Mutating a minibinder against a histidine kinase

The target was a histidine kinase, possibly a single domain of it, from an unclassified member of Candidatus Hydrogenedentes.

Target sequence: MRELSLHLLDILENAVRAKATIIRVTILLDKASSMLVLRVEDDGPGMDLSAGQVLNPFYTTKKGKRTGLGLSLFQAAALQAGGELALDRSELGGLKVEASFLYAHVDRAPLGNIGDTIKTLAVTNPETVWICQIDGPGGAHTLILQDIMEEDPDASLFAVTEKFGKQIDAALTEASISVS

Starting binder sequence: SLVRLIAEILRNPGGGAVADRLIAYLRRASPQMRRVLRRFMEKLARNPAHRRYYEILKRELARR

This is the structural model for those sequences.
């Protein structure tokens, strides 16, 4: 069972390839509805959602970049766990990808290492604004790579992104969202 | 913070409500943060609705 952080990585790579200048990742656990939600939003060009082909695993963008396999696999993971995948226009101006899962579902893949996943893309894309919102029964957190850069302008990019990843891991724990 | 300024610009691109705060921020911004704003400026260039903030960014980023 492929962990959800690897599905998230595929979606984030699409946003980076789409030349997004802002990427916002949301991890939300609503205990009342028992739904886990993973959302990726960007400010890139978006996607022609009217075509119906974006979930085709062989779909490519105008520049030949393959985007459909990652979306279709993420949809399958959501459906397997009693949820769904939705594509919409983001308020940021680009694409919104939102996957939902019944949190306690026996067939839900583990969340995995979200901090490492985001850190890996942030270190190679530091000019993109990276926002991570975590909201669970234990509390809500907003983490922004550029805030860490502002706090310590002399720190190396590696140190800043390492701290970002660790803050994401800590926020998941504090929000009472299990990575398993 | 930078992210709040960006969000306000995107929410109300013609309004100019955060123009003075953006200018003050740009004059204090580190080289890395100026690179983030330069990337954002390039995005604004594609939409005439964002022309006011595009011109502010272009002017202020050139001052360095």
């Amino acid at each position: 069972m492929r962990e959800l952080s690897l599905h998230l990585l595929d979606i984030l790579e699409n946003a980076v390839r789409a030349k997004a200048t802002i990427i916002r990742v949301t991890i939300l656990l609503d205990k009342a509805s028992s739904m886990l939600v993973l959302r990726v939003e960007d400010d890139g060009p978006g996607m022609d959602l009217s075509a119906g082909q974006v979930l085709n695993p062989f779909y490519t963008t105008k520049k030949g970049k393959r985007t459909g396999l990652g979306l279709s696999l993420f949809q399958a993971a959501a459906l397997q766990a009693g949820g769904e995948l939705a594509l919409d226009r983001s308020e940021l101006g680009g694409l919104k990808v939102e996957a939902s899962f019944l949190y306690a579902h026996v067939d839900r893949a583990p969340l995995g290492n979200i901090g490492d996943t985001i850190k890996t893309l942030a270190v190679t894309n530091p000019e993109t604004v990276w926002i991570c919102q975590i909201d669970g029964p234990g509390g809500a957190h907003t983490l922004i790579l550029q805030d860490i850069m502002e706090e310590d302008p002399d720190a190396s990019l590696f140190a800043v992104t390492e701290k970002f990843g660790k803050q994401i891991d800590a926020a998941l724990t504090e929000a009472s969202i299990s990575v398993s | 913070s930078l992210v709040r300024l960006i969000a306000e610009i995107l929410r109300n691109p013609g309004g100019g409500a955060v123009a003075d705060r953006l200018i003050a921020y740009l004059r204090r911004a580190s080289p890395q943060m100026r690179r983030v704003l330069r990337r954002f400026m390039e995005k604004l260039a594609r939409n005439p609705a964002h022309r006011r903030y595009y011109e502010i960014l272009k002017r202020e980023l050139a001052r360095r």

All structures and binding effects described here were computed rather than measured.

1. L2M+M33E+R39N was expected to hurt binding badly. In the starting binder, Leu2 grazed the target's Glu150, Met33 lay against its Gln146, Met149 and Glu150, and Arg39 touched its Thr21 and hydrogen-bonded to its Ala20 backbone. The variant could not be placed reliably on the target. A glutamate near Glu150 may have been repelled, and asparagine may have been too short to reach Ala20, but no single mutation could be blamed.

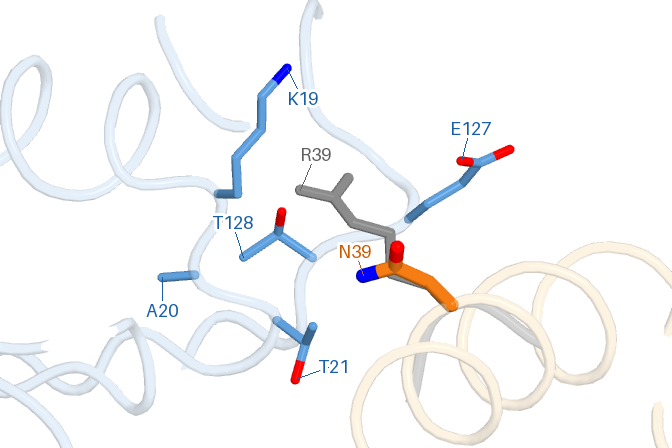
R39N overlaid on the earlier design near target Ala20, Thr21 and Glu127, with the old side chain gray, the new one orange and target residues blue. Only one of the repeated predictions is pictured each time, with dashes for its possible hydrogen bonds; the description keeps to bonds found in a majority of the models.

2. V3L+R35Y+V36I was also expected to do substantial harm. The binder's Val3 had rested on the target's Ile131 and Ile144, while Arg35 formed a salt bridge with target Glu127 and Val36 leaned on that same glutamate. No dependable complex emerged. Tyrosine cannot supply arginine's charge, which offered one explanation, although either of the enlarged valine positions could have contributed.

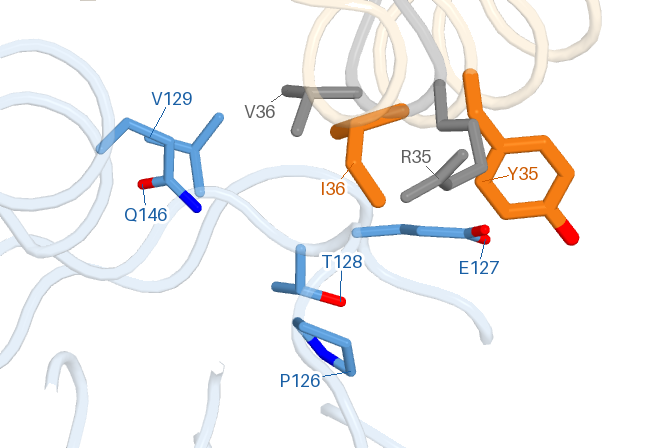
V36I and R35Y overlaid on the earlier design, beside target Pro126, Glu127 and Gln146.

3. With L2K+R39L, binding was expected to suffer greatly. The mutations replaced the binder residues next to target Glu150 and Ala20, and left the binding arrangement uncertain. A leucine side chain cannot donate the hydrogen bond that Arg39 made, but that loss could not be separated from the change at position 2.

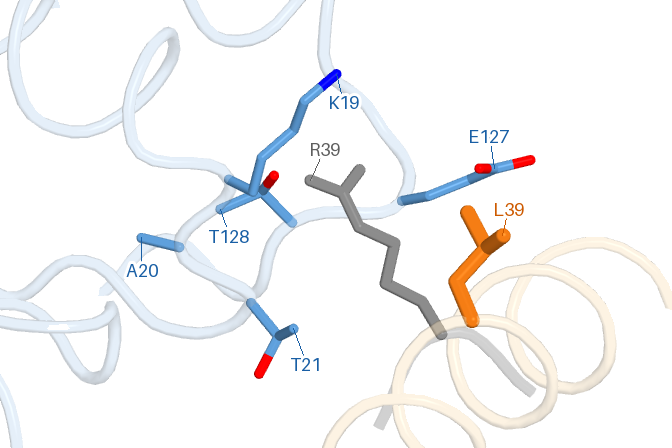
R39L overlaid on the earlier design, with target Ala20, Thr21 and Thr128.

4. S1L+L2K+L10I was expected to hurt severely. All three original binder residues had made only glancing contacts: Ser1 with target Asp147, Leu2 with Glu150, and Leu10 with Ile22 and Leu92. Such light contacts did not explain the setback, and the variant gave no trustworthy structure to inspect.

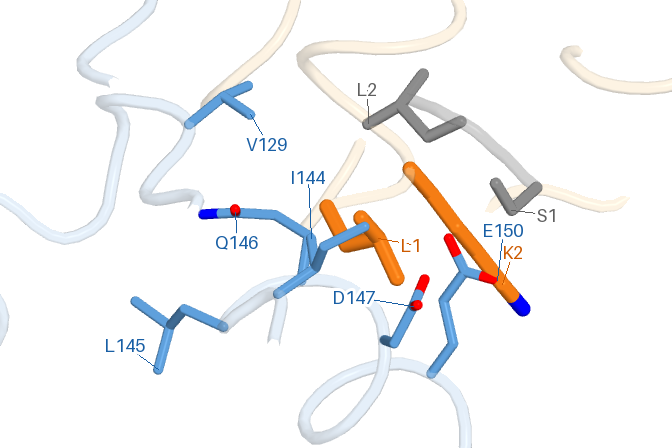
S1L and L2K overlaid on the earlier design, near target Gln146, Asp147 and Glu150.

5. L2Q alone was expected to hurt a great deal. Although the binder's Leu2 had only brushed target Glu150, replacing it left no convincing bound model. Every variant that changed this leucine, whether to methionine, lysine or glutamine, fared poorly. It may have helped position the binder's first helix, a role that its target contacts would not reveal.

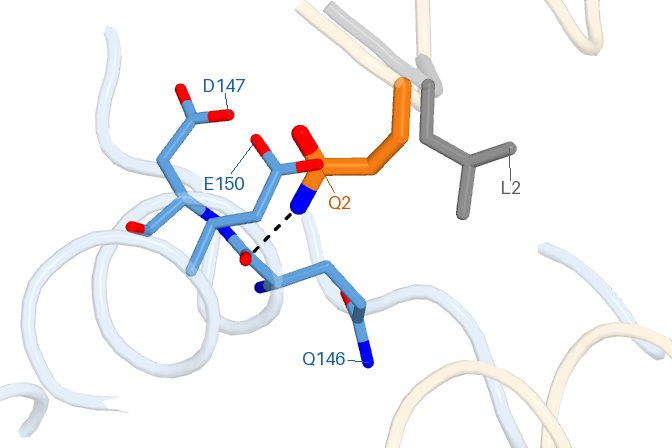
L2Q beside target Gln146, Asp147 and Glu150.

6. K43L was likewise expected to hurt sharply. Lys43, in the binder's third helix, had lain against target Thr21 and Asp43 and hydrogen-bonded to the Asp43 backbone. The leucine variant could not be positioned with confidence, plausibly because a purely hydrocarbon side chain suited this polar patch poorly. The starting design remained the running best.

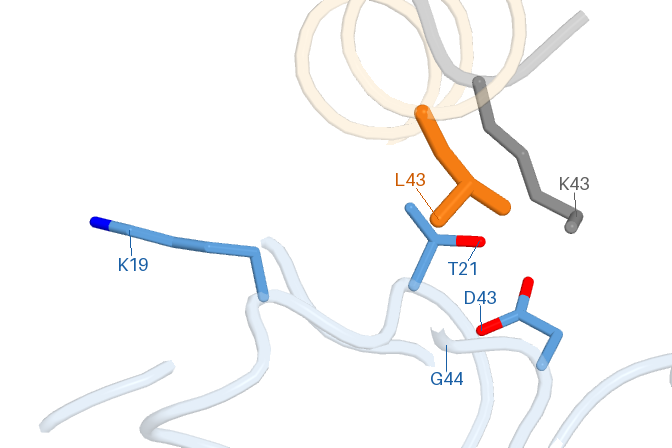
K43L with target Thr21, Asp43 and Gly44.

7. S1R+R39K was expected to help, and both mutations entered the running best. Where the binder's Ser1 had scarcely reached target Asp147, Arg1 rested against it and formed a salt bridge with Glu151. Binder Lys39 kept the contact with target Thr21, added one with Glu127, and hydrogen-bonded to Thr128 in place of Ala20. Both positions now set a long, positive side chain against an acidic residue, so either could have supplied the gain.

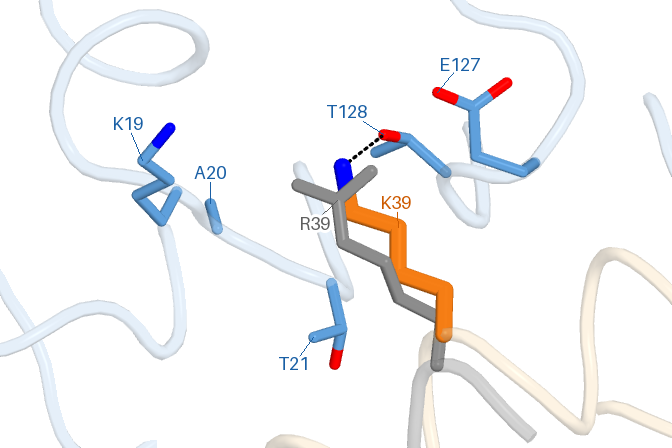
R39K among target Ala20, Thr21, Glu127 and Thr128.

8. Against this new running best, K43F was expected to hurt. The binder's Phe43 still touched target Asp43 but lost lysine's backbone hydrogen bond and its contact with Thr21. Binder Arg46 picked up a bond to the Asp43 backbone, while Arg1 lost its packing against target Asp147 and Lys39 its bond to target Thr128. As with leucine, the result suggested that position 43 benefited from a hydrogen-bond donor.

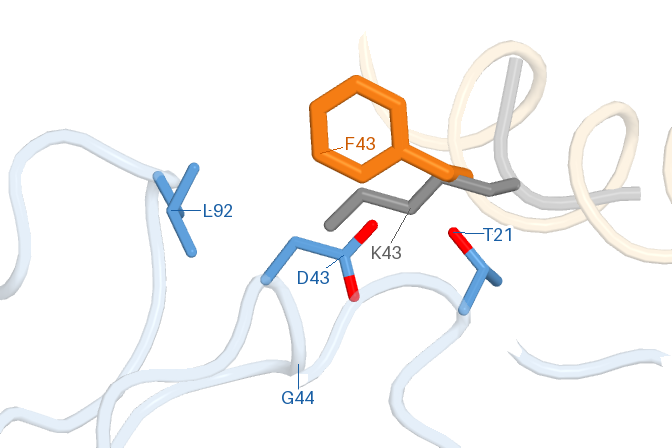
K43F near target Thr21, Asp43 and Leu92.

9. R1K+M33F was expected to hurt heavily. The binder's Arg1 had engaged target Asp147 and Glu151, and its Met33 had nestled among target Gln146, Met149 and Glu150. No reliable arrangement was found for the variant. A rigid ring may have fitted poorly where flexible methionine lay, or lysine may have lacked arginine's reach despite sharing its charge.

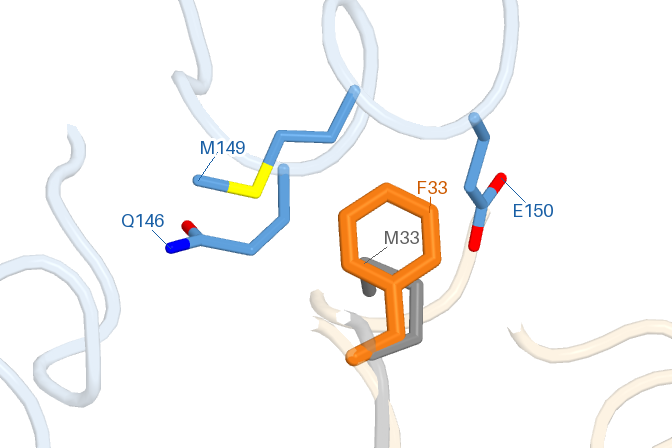
M33F against target Gln146, Met149 and Glu150.

10. V36T was expected to cause a large loss of binding. The binder's Val36 had sat against target Glu127 and Gln146, whereas the threonine variant had no well-defined placement. Threonine is nearly the same size but swaps a methyl for a hydroxyl, which may have been costly to bury. Polar target residues have carbon-rich stems, and these can favor a nonpolar neighbor.

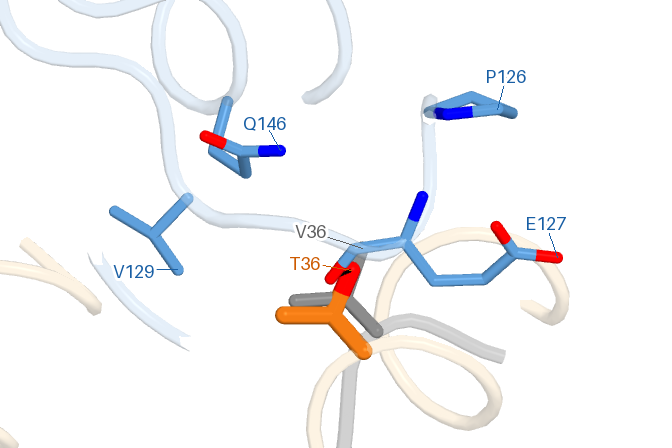
V36T beside target Glu127, Val129 and Gln146.

11. For R1S+F40N, the expected harm was again large. Restoring serine removed the binder arginine that paired with target Glu151, and asparagine replaced a phenylalanine that only skimmed target Thr21. The resulting complex was too uncertain to interpret. Because the starting design had tolerated Ser1, losing Phe40 was a reasonable suspect, perhaps through the binder's own packing, but it was not tested alone.

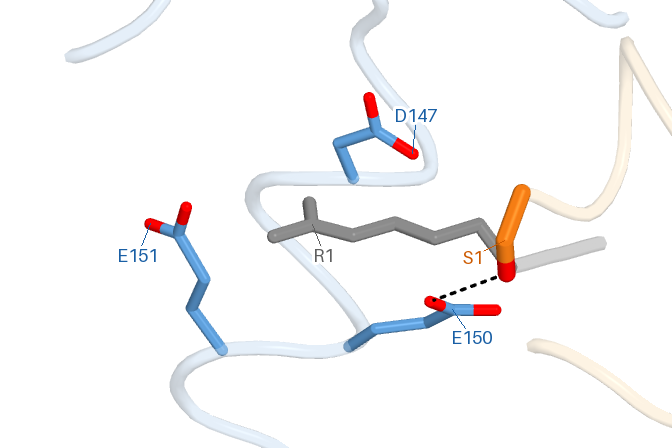
R1S with target Asp147, Glu150 and Glu151.

12. V3Y was expected to help and was carried forward. In the running best, Val3 on the first helix had touched target Val129 and Ile144. Tyrosine kept both contacts and also reached Ile22 and Ile131. This single mutation could take the credit, probably because its broad ring covered a hydrophobic patch on the target's strands that valine only partly filled.

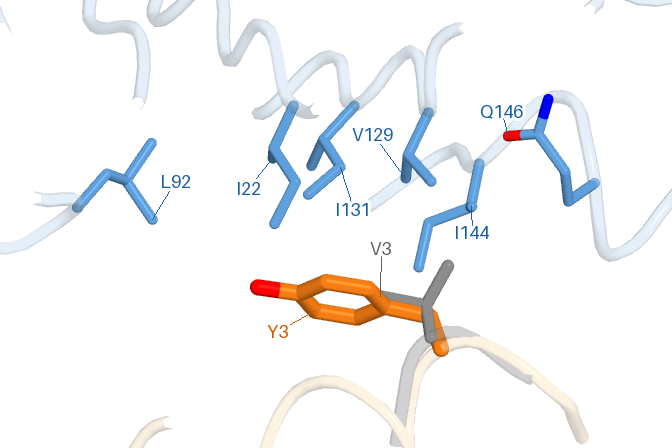
V3Y among target Ile22, Val129, Ile131 and Ile144.

13. L10R+Q32R+Y53D was expected to help further, making this variant the running best. Binder Leu10 had just grazed target Ile22, whereas Arg10 lay on Leu92 and hydrogen-bonded to the backbones of Glu91 and Leu92. Binder Gln32 had lightly touched target Met149 and Leu157, whereas Arg32 settled against Met149 and bonded to the Ala155 backbone. Arginine's length and hydrogen-bond donors seemed suited to these target loops, although the three mutations were not separated. Position 53 made no lasting target contact before or after. Elsewhere, binder Leu2 gained contact with target Gln146, Arg35 regained its salt bridge to target Glu127 and packed against it, and Lys39 lost a bond to the target's Ala20 backbone that it had made in the preceding running best.

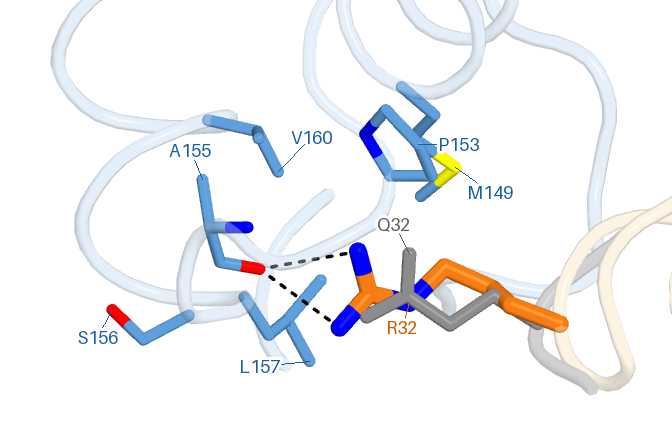
Q32R near target Met149, Ala155 and Leu157.

14. K43H+R52H was expected to help as well, and both mutations were kept. Binder Lys43 had by now been touching target Thr21, Asp43 and Gly44 without its original hydrogen bond. His43 retained the first two contacts and restored the bond to the Asp43 backbone. Unlike leucine or phenylalanine, histidine has a side-chain donor, which may explain the contrast. Binder Arg1 also gained a salt bridge to target Asp147. Position 52 had no persistent target contact with either residue, though an indirect contribution remained possible.

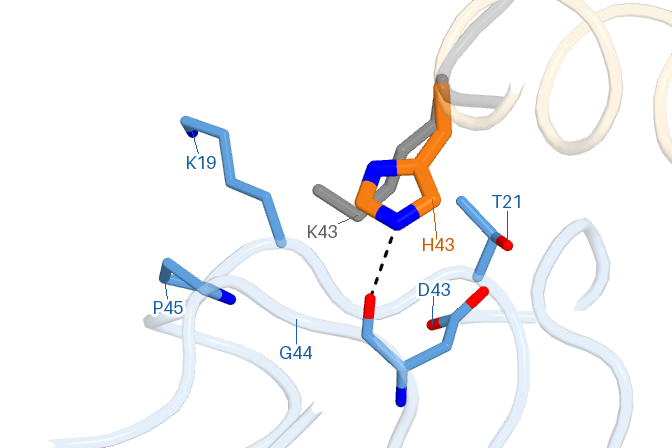
K43H beside target Thr21, Asp43 and Gly44.

15. R1W+R10K was expected to hurt markedly, so the running best stood. The binder's Arg1 had formed salt bridges with target Asp147 and Glu151, and its Arg10 had bonded to the target backbone at Glu91 and Leu92. The variant yielded no credible complex. Tryptophan cannot form salt bridges, and lysine may not span neighboring backbone groups as arginine does, so either loss could have mattered.

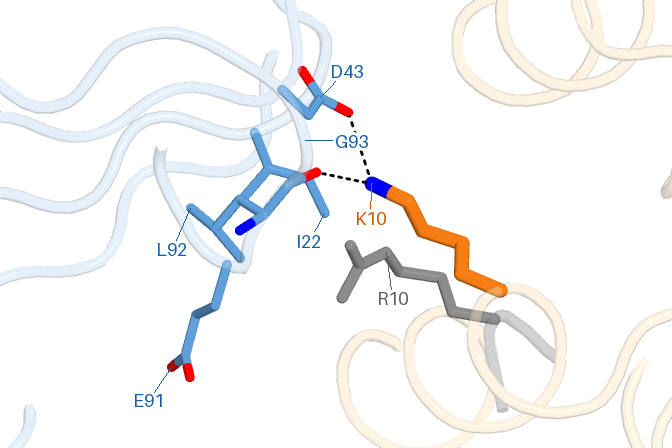
R10K with target Glu91, Leu92 and Gly93.

The best design overall was variant 14, carrying S1R+V3Y+L10R+Q32R+R39K+K43H+R52H+Y53D. Its interface was modelled with confidence, and it was predicted to bind far better than the starting design.

Final binder sequence: RLYRLIAEIRRNPGGGAVADRLIAYLRRASPRMRRVLRKFMEHLARNPAHRHDYEILKRELARR

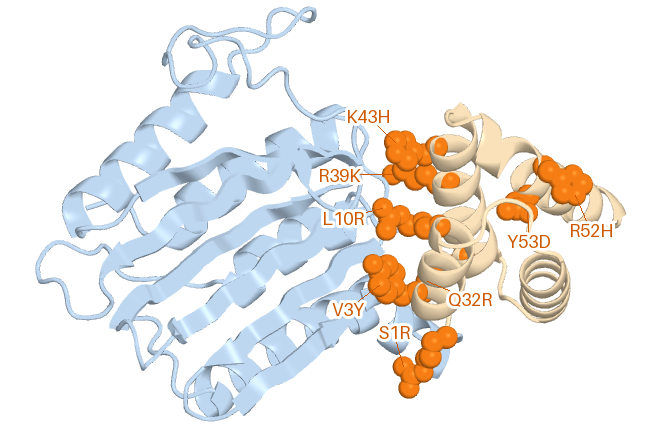
The whole final complex, with the target pale blue, the binder pale orange and side chains that differ from the start as orange spheres.

For this target, the predictions favored nonpolar packing combined with positive charges and hydrogen-bond donors. The clearest single gain came from tyrosine at binder position 3, covering target Ile22, Val129, Ile131 and Ile144. Single mutations also argued for keeping binder Leu2 and Val36 nonpolar. Support for binder Met33, against target Met149 and its neighbors, and for Phe40, finally against target Ile22, came only from combined mutations.

Among polar contacts, the favored design placed binder Arg1 at target Asp147 and Glu151, and Arg35 and Lys39 at target Glu127. Binder Arg10, Arg32 and His43 supplied hydrogen bonds to the backbones of target loops, while Tyr25, never varied, bonded to target Glu150. The predictions argued against glutamine at position 2, threonine at 36 and side chains without a donor at 43. Less directly, they warned against acidic or aromatic replacements for Met33 and against removing the positive charges at binder positions 1, 35 and 39.